User: The target is the NadR/Ttd14 AAA domain-containing protein from Actinomycetes.

Target sequence: MRVAISGTHGIGKTTLADALCARLPGHVMVDEPYYLLEEQGYEFDFPPSREDYRAMLACSVRSLRSPPPSRAVFDRTPLDYLAYLAANGADPAQEADASMLRPAFATLDLLVIAVITPETERVLPAAELSGLRSRMNDALLELVYDDPLDAWNDTPVLELSGPLDNRLEAILDVLKPASAGPGAGPTESGAEEPRQG

Starting minibinder: MKEEMNPIIVGPAPKEILEEGKKNELIGKKKYSSEKLEVIEDFENETVSIIMKGKIPKKAARKIKEFFDKHPKLRGEKRLEELEKILKKYS

This is the structural model for those sequences.
Amino acid sequence: MRVAISGTHGIGKTTLADALCARLPGHVMVDEPYYLLEEQGYEFDFPPSREDYRAMLACSVRSLRSPPPSRAVFDRTPLDYLAYLAANGADPAQEADASMLRPAFATLDLLVIAVITPETERVLPAAELSGLRSRMNDALLELVYDDPLDAWNDTPVLELSGPLDNRLEAILDVLKPASAGPGAGPTESGAEEPRQG
Amino acid sequence: MKEEMNPIIVGPAPKEILEEGKKNELIGKKKYSSEKLEVIEDFENETVSIIMKGKIPKKAARKIKEFFDKHPKLRGEKRLEELEKILKKYS
């Protein structure tokens, strides 16, 4: 399965992604674009500039649209960077188009949106750029339900809030009963033989 | 262009729901289902879930999300009834 987790910084998203990947047999974690670009020698401003977020957006699109791995947990999606751009005053509809985004999101079996609420924000540890954290979270929620580029309307969307352990089990519950089923994929098991034969 | 999505919304169960569940010795999950949606009260993981059984209009999804946020203490059968009204109104 291909599962992605979007969410603002300072909410334990990478810990959730690692924990999810550890619970899914044969799945690999795909690092967030920040680290992928940093490994390639990209130098970020602090806080990241709009140009930095555009670079991460493009990196995220390439990451989702690339073939293998077919079993992956992605840390962040293009949606994250559209939300960060919106939180920095950009118009997300001008930062990408449907021909770029829709094929990327079509590769996902589940898009997980990890959000904070006033109740959960109260118990979060202090984080750098807490004002940006809140603005990105608000922009993310608006983008998820507005989908102004019609990019993820065919992808099952799971919105989560609350403690980390509860969020992990909620994701696993959605994946287990085949409620987000991967389309018409063949069965892998050798139980394909008819009983009478 | 079709303006639909397939949302699943999960949030923490408020103390009032959890306390009532303990009083009634509820463990695990209590499900309230209709043709188009399901509400789950999970007393083990301390969550409330709203699951759409297919794509719904984005406007309906937004209204369902807003209703869930505004009425955290509503119990499952009543919650299911109200969500069905929203879905019918915006479908």

Advisor: All structures and binding changes discussed here are computational predictions, unconfirmed by measurement.

User: What's the likely effect of K58E?

Advisor: Likely a large loss in binding. Lys58, in the binder's second helix, forms salt bridges with target Asp147 and Asp150 and hydrogen-bonds to the Asp147 backbone. With glutamate, no reliable binding pose emerges, probably because this acidic loop repels another negative charge.

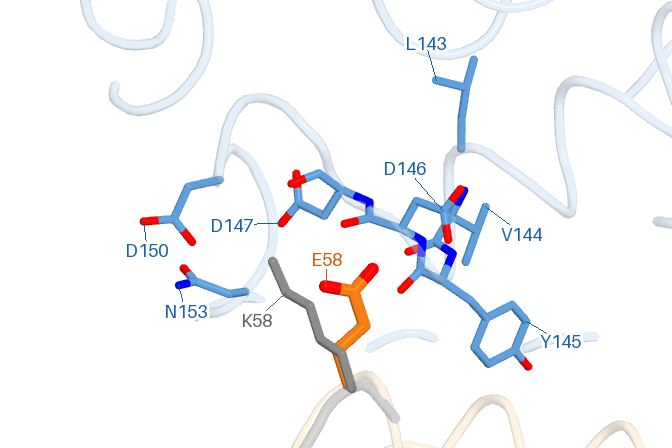
K58E near target Asp147 and Asp150, overlaid on the earlier pose, with the old side chain gray, the new one orange and target residues blue. Throughout, dashed lines are the polar contacts of just the one model drawn; the discussion ignores those that don't recur across predictions.

User: Does P12I improve binding, or is it a liability?

Advisor: It's predicted to be a serious liability. Pro12, in the binder's first strand, rests against target Ser161 and Gly162. Isoleucine contacts Gly162 and Pro163 instead, and binder Lys2 loses its hydrogen bond to the target's Asn153 backbone. Proline's compact ring may suit this loop better than a branched side chain.

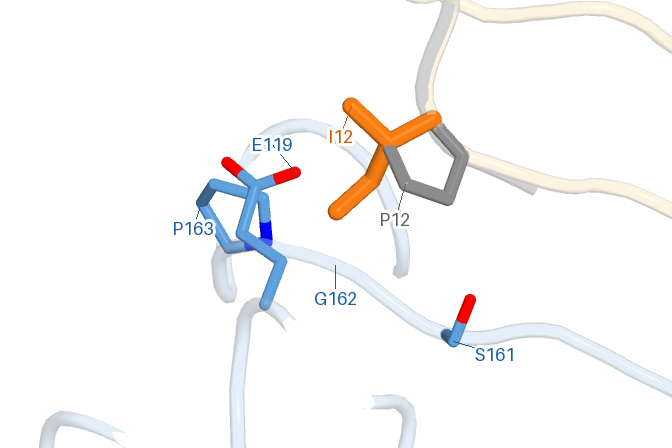
P12I beside target Ser161, Gly162 and Pro163, with the old binder overlaid on the new pose.

User: Does the M5I mutant show enhanced affinity over the incumbent, the best design so far?

Advisor: No, predicted affinity is comparable. Met5, in a binder loop, lies against target Tyr145 and Val157, whereas isoleucine only grazes Val144 and Tyr145. The binder shifts, bringing its Pro7 onto Tyr145 and Val157, which may compensate.

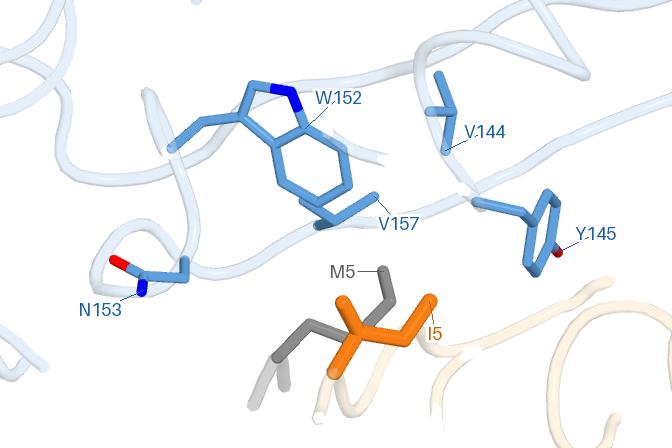
M5I with target Val144, Tyr145 and Val157.

User: Evaluate the effect of K65L on the binder's affinity for the target.

Advisor: Predicted affinity decreases sharply. Lys65, in the binder's second helix, lies along target Tyr145 and forms a salt bridge with Glu159. The leucine mutant has no dependable pose, perhaps because it sets a purely hydrophobic group beside that carboxylate.

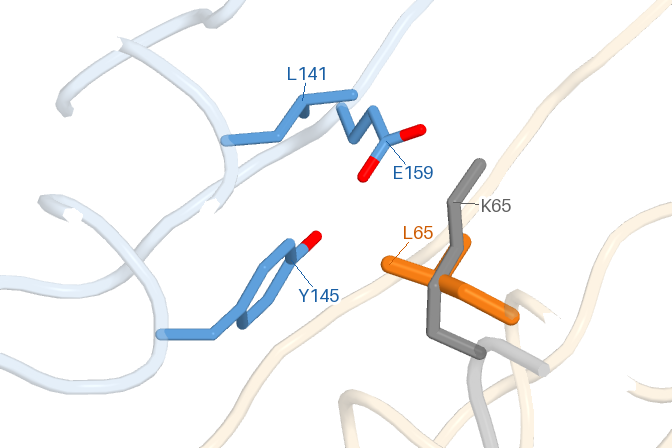
K65L with target Leu141, Tyr145 and Glu159.

User: What's the likely effect of P12L?

Advisor: Likely a large loss in binding. Like isoleucine, leucine gives up target Ser161 and sits against Gly162 and Pro163. Moving the side chain's branch point apparently does nothing to restore proline's fit.

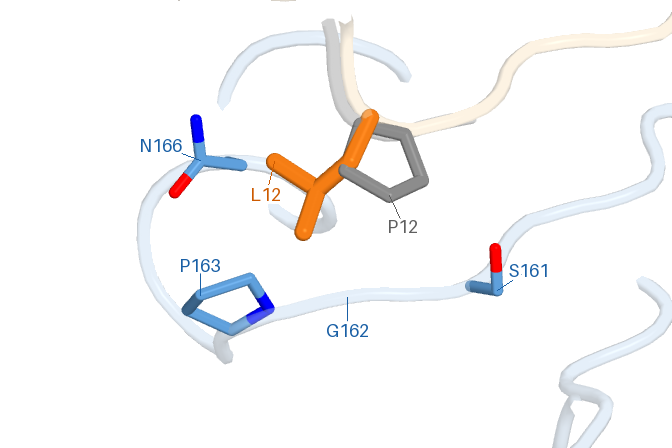
P12L with target Ser161, Gly162 and Pro163.

User: Does K65F help binding, or is it a liability?

Advisor: It's a major liability in the prediction. Phenylalanine keeps contact with target Tyr145 and Glu159 and reaches Leu141, but cannot form the salt bridge. Binder Lys58 also loses its bonds to the target's Asp147 backbone and Asp150. The added packing seems poor compensation for leaving Glu159 against a nonpolar ring.

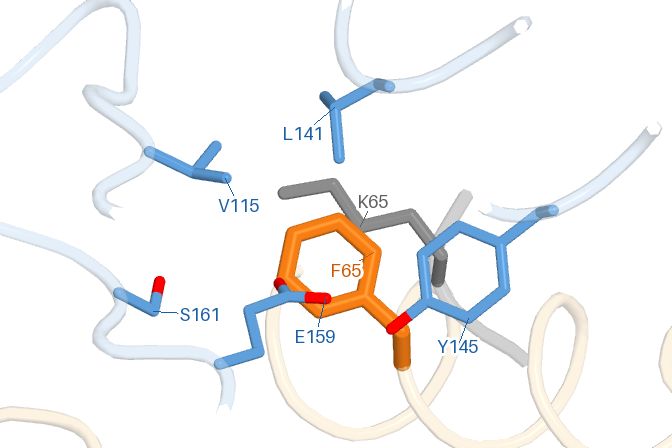
K65F among target Leu141, Tyr145 and Glu159.

User: Does the N6Q mutant show enhanced affinity over the incumbent?

Advisor: No, computed affinity is comparable. Binder Asn6, in a loop, makes a backbone hydrogen bond with target Val157, while glutamine merely brushes Tyr145. The pose shifts and binder Lys58 loses contacts with the acidic loop. New packing of binder Pro7 on target Tyr145, and Lys65 on target Leu141, may offset this.

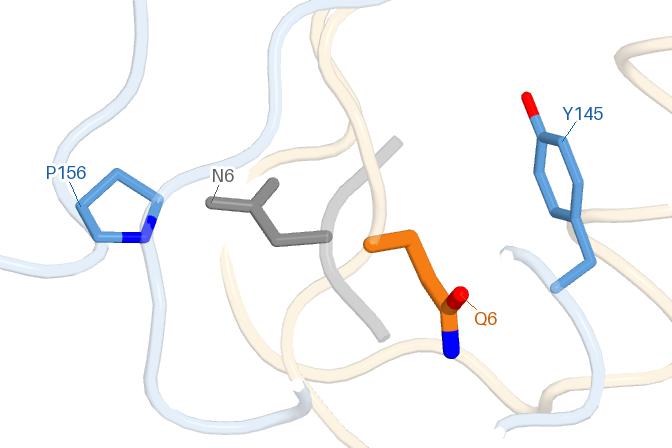
N6Q near target Tyr145 and Pro156.

User: Evaluate the effect of K58S on affinity.

Advisor: No discernible effect is predicted. Serine gives up the salt bridges to target Asp147 and Asp150 and only skims Tyr145. The binder repositions, its Ile9 meeting target Glu159 and its Lys65 meeting Leu141. Taken with K58E, this suggests that avoiding negative charge here matters more than keeping positive charge.

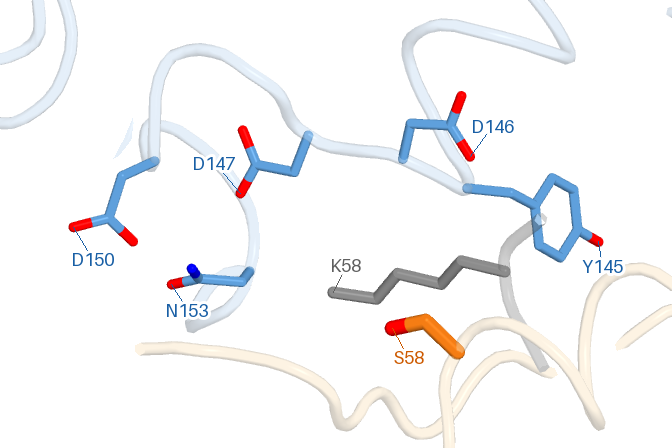
K58S with target Tyr145, Asp147 and Asp150.

User: What's the likely effect of T47K?

Advisor: Likely a loss in binding. Thr47, in the binder's fourth strand, packs against target Asn166. Lysine trades that for a salt bridge with target Asp173, which already pairs with binder Lys29. The extra ion pair may be worth less than threonine's close packing and preference for strands.

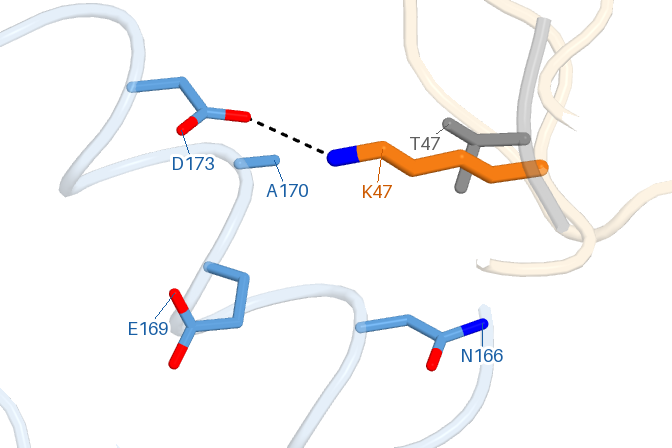
T47K with target Asn166 and Asp173.

User: Does M5F improve binding, or is it a liability?

Advisor: It's predicted to improve binding, and this mutant becomes the incumbent. Phenylalanine keeps methionine's contacts with target Tyr145 and Val157 and adds Val144, while binder Pro7 settles onto Tyr145 and Val157. Binder Glu46 gains a hydrogen bond with target Asn166, though Lys2 and Lys58 lose theirs to target Asn153 and Asp147. A broad aromatic ring plausibly covers this hydrophobic patch better than methionine or isoleucine.

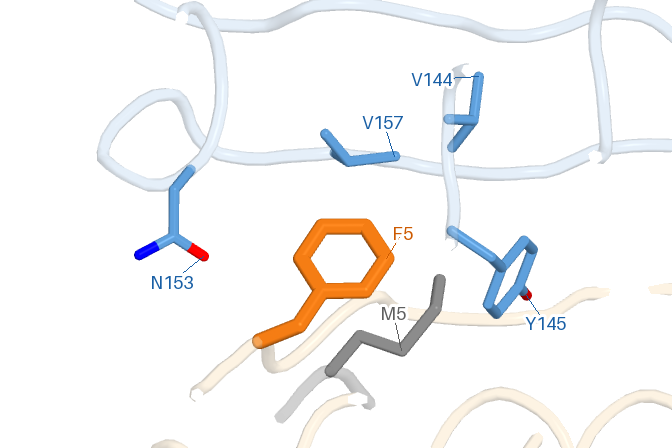
M5F with target Val144, Tyr145 and Val157.

User: With Phe5 in place, does P12L show enhanced affinity over the incumbent?

Advisor: No, predicted affinity is greatly diminished. Proline's packing on target Ser161 and Gly162 gives way to glancing contacts with Glu119, Ser161 and Pro163, and the pose shifts. Binder Lys58 regains target Asp147, but Lys65 loses target Leu141. Leucine seems a poor fit in either background.

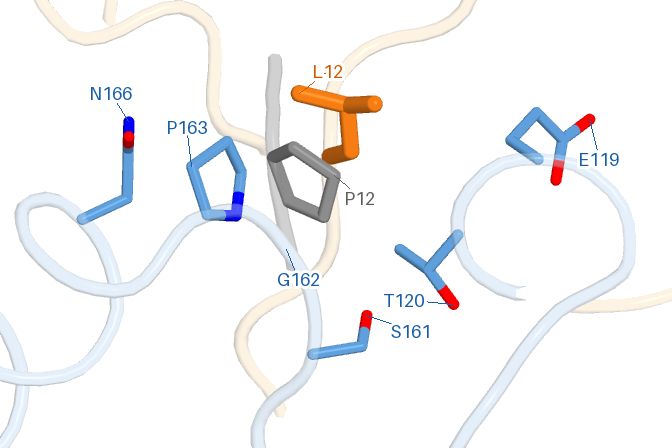
P12L with target Glu119, Ser161, Gly162 and Pro163.

User: Evaluate the effect of P12H on affinity.

Advisor: Computed affinity decreases steeply. Histidine contacts target Gly162 and Pro163 and hydrogen-bonds to Asn166, but leaves Ser161, and binder Pro7 loses target Val157. Polar and hydrophobic replacements both fare badly, suggesting that proline's shape or backbone constraint is what counts.

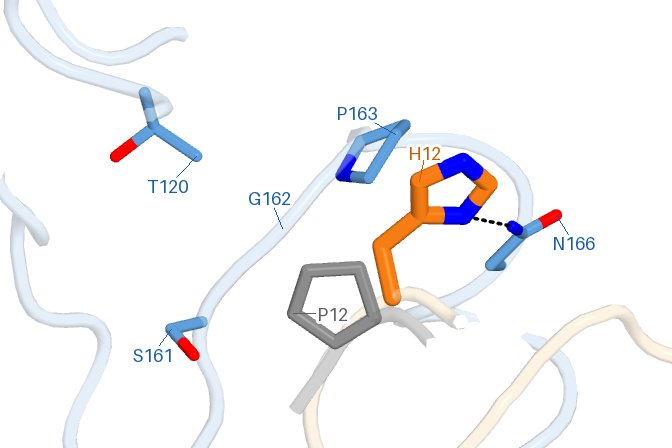
P12H with target Ser161, Gly162, Pro163 and Asn166.

User: What's the likely effect of K2N?

Advisor: Likely no real change. Lys2, in the binder's N-terminal loop, rests against target Asn153, and asparagine does the same. That contact appears not to need lysine's length or charge.

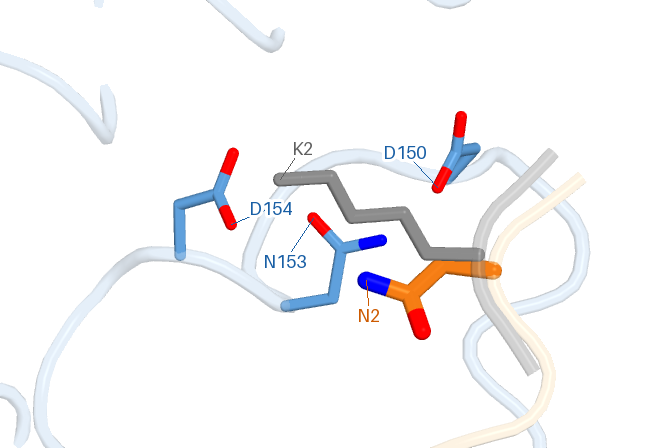
K2N near target Asp150, Asn153 and Asp154.

User: Does N45K improve binding, or is it a liability?

Advisor: Neither; it's predicted to be neutral. Asn45, in a binder loop, touches target Glu169 and has a backbone hydrogen bond with Asn166. Lysine keeps Glu169, drops that bond and forms a salt bridge with Asp173. However, binder Lys29 loses its own bridge to Asp173, as does Lys55 to target Asp154, so gains and losses may cancel.

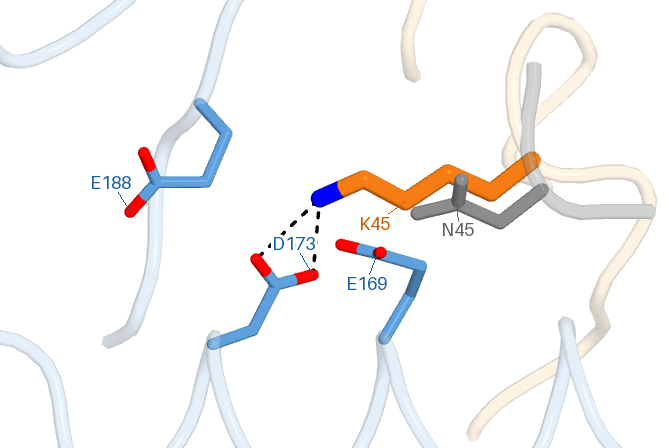
N45K with target Glu169 and Asp173.

User: Does the K65S mutant show enhanced affinity over the incumbent?

Advisor: No, modelled affinity is comparable. Serine loses target Leu141 but keeps Tyr145 and replaces the Glu159 salt bridge with a hydrogen bond. Binder Asp69 also gains contact with target Thr117. Glu159 may simply need a polar partner, which leucine and phenylalanine cannot offer, although those mutants lack Phe5 and so aren't a direct comparison.

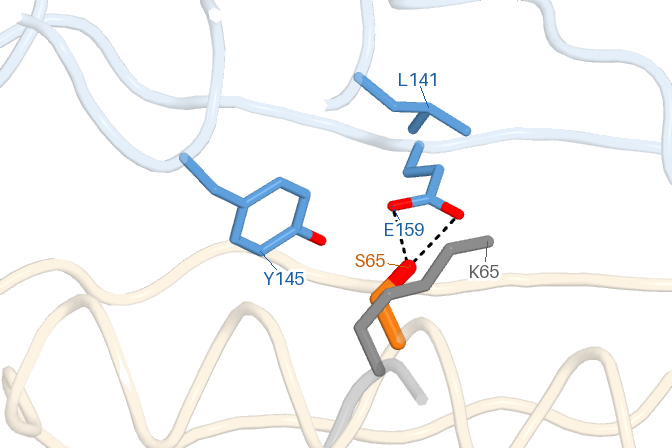
K65S with target Leu141, Tyr145 and Glu159.

User: Evaluate the effect of N45Q on affinity.

Advisor: Predicted affinity increases, and this mutant, carrying Phe5 and Gln45, becomes the incumbent. Glutamine stays against target Glu169 but loses the hydrogen bond with Asn166. Binder Glu46 and Thr47 also lose Asn166, and Lys55 loses its salt bridge to target Asp154. These contact changes don't explain the gain.

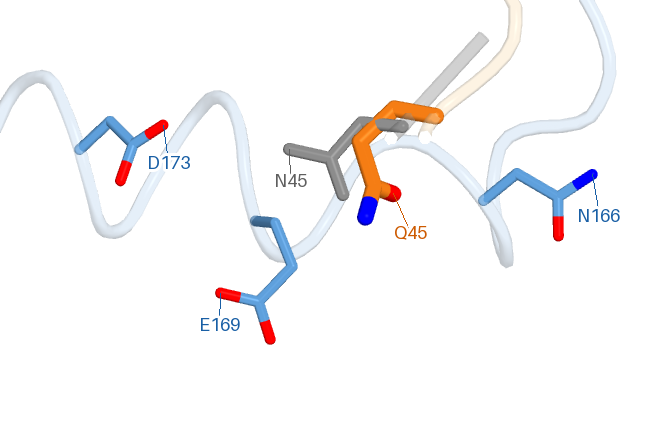
N45Q with target Asn166, Glu169 and Asp173.

User: What's the likely effect of N6S?

Advisor: Likely no real change. In the incumbent, binder Asn6 has no consistent contact with the target, and neither does serine. Binder Ala61 slips off target Tyr145 at no apparent cost. As with N6Q, the side chain here seems to matter little.

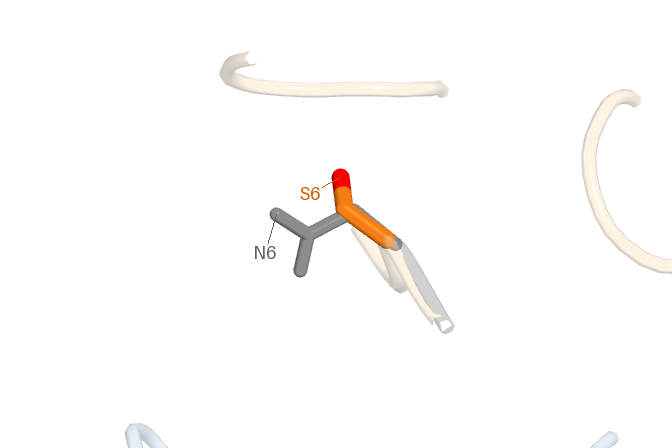
N6S, with no target residue close enough to be drawn.

User: Does P7L improve binding, or is it a liability?

Advisor: Neither; the prediction is neutral. Binder Pro7 lies against target Tyr145 and Val157, and leucine keeps only Tyr145. Binder Asn6 picks up target Pro156 and a backbone hydrogen bond with Val157, while binder Val10 trades target Ala170 for Leu158 and Lys58 loses its bond to the target's Asp146 backbone. These exchanges may balance out.

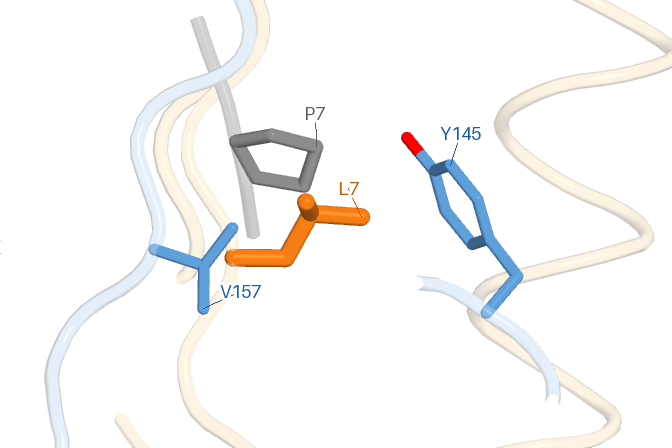
P7L with target Tyr145 and Val157.

User: Which design is best overall?

Advisor: The one carrying M5F and N45Q. It has a confidently modelled interface and is predicted to bind far better than the starting design.

Final sequence: MKEEFNPIIVGPAPKEILEEGKKNELIGKKKYSSEKLEVIEDFEQETVSIIMKGKIPKKAARKIKEFFDKHPKLRGEKRLEELEKILKKYS

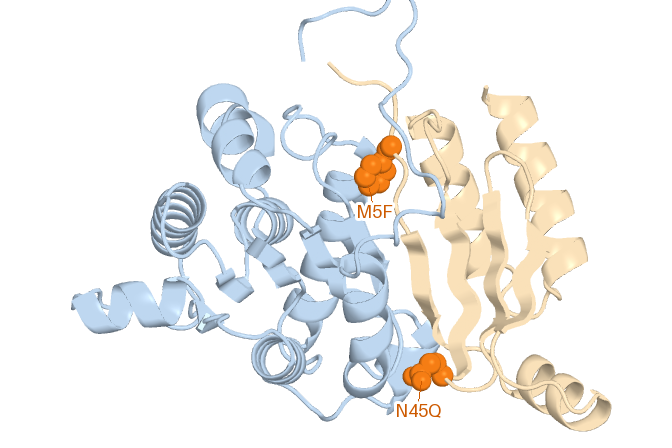
The whole final complex, with the target pale blue, the binder pale orange and the side chains that differ from the start as orange spheres.

User: What does this target want from a binder?

Advisor: The predictions favor a binder that pairs with the target's strand and covers the hydrophobic patch beside it. Binder Ile8 and Val10 make backbone hydrogen bonds along target Val157, Glu159 and Ser161, with their side chains against Leu158, Leu160 and Ala170. Neither is substituted here, so their importance is inferred from the structure. On the patch formed by target Val144, Tyr145 and Val157, aromatic Phe5 is the preferred binder residue of those tried. Binder Pro7, Ala61, Arg62 and Lys65 also gather around Tyr145.

Elsewhere on the binder, the predictions favor proline at 12, a polar partner for target Glu159 at 65, such as lysine or serine, and lysine or serine at 58. They prefer threonine to lysine at 47 and, for unclear reasons, glutamine at 45. Positions 2, 6 and 7 tolerate the substitutions tried.

They argue against bulkier replacements for binder Pro12, hydrophobic side chains at 65 and negative charge at 58. Adding lysine near target Asp173 brings no predicted gain, even when a salt bridge forms.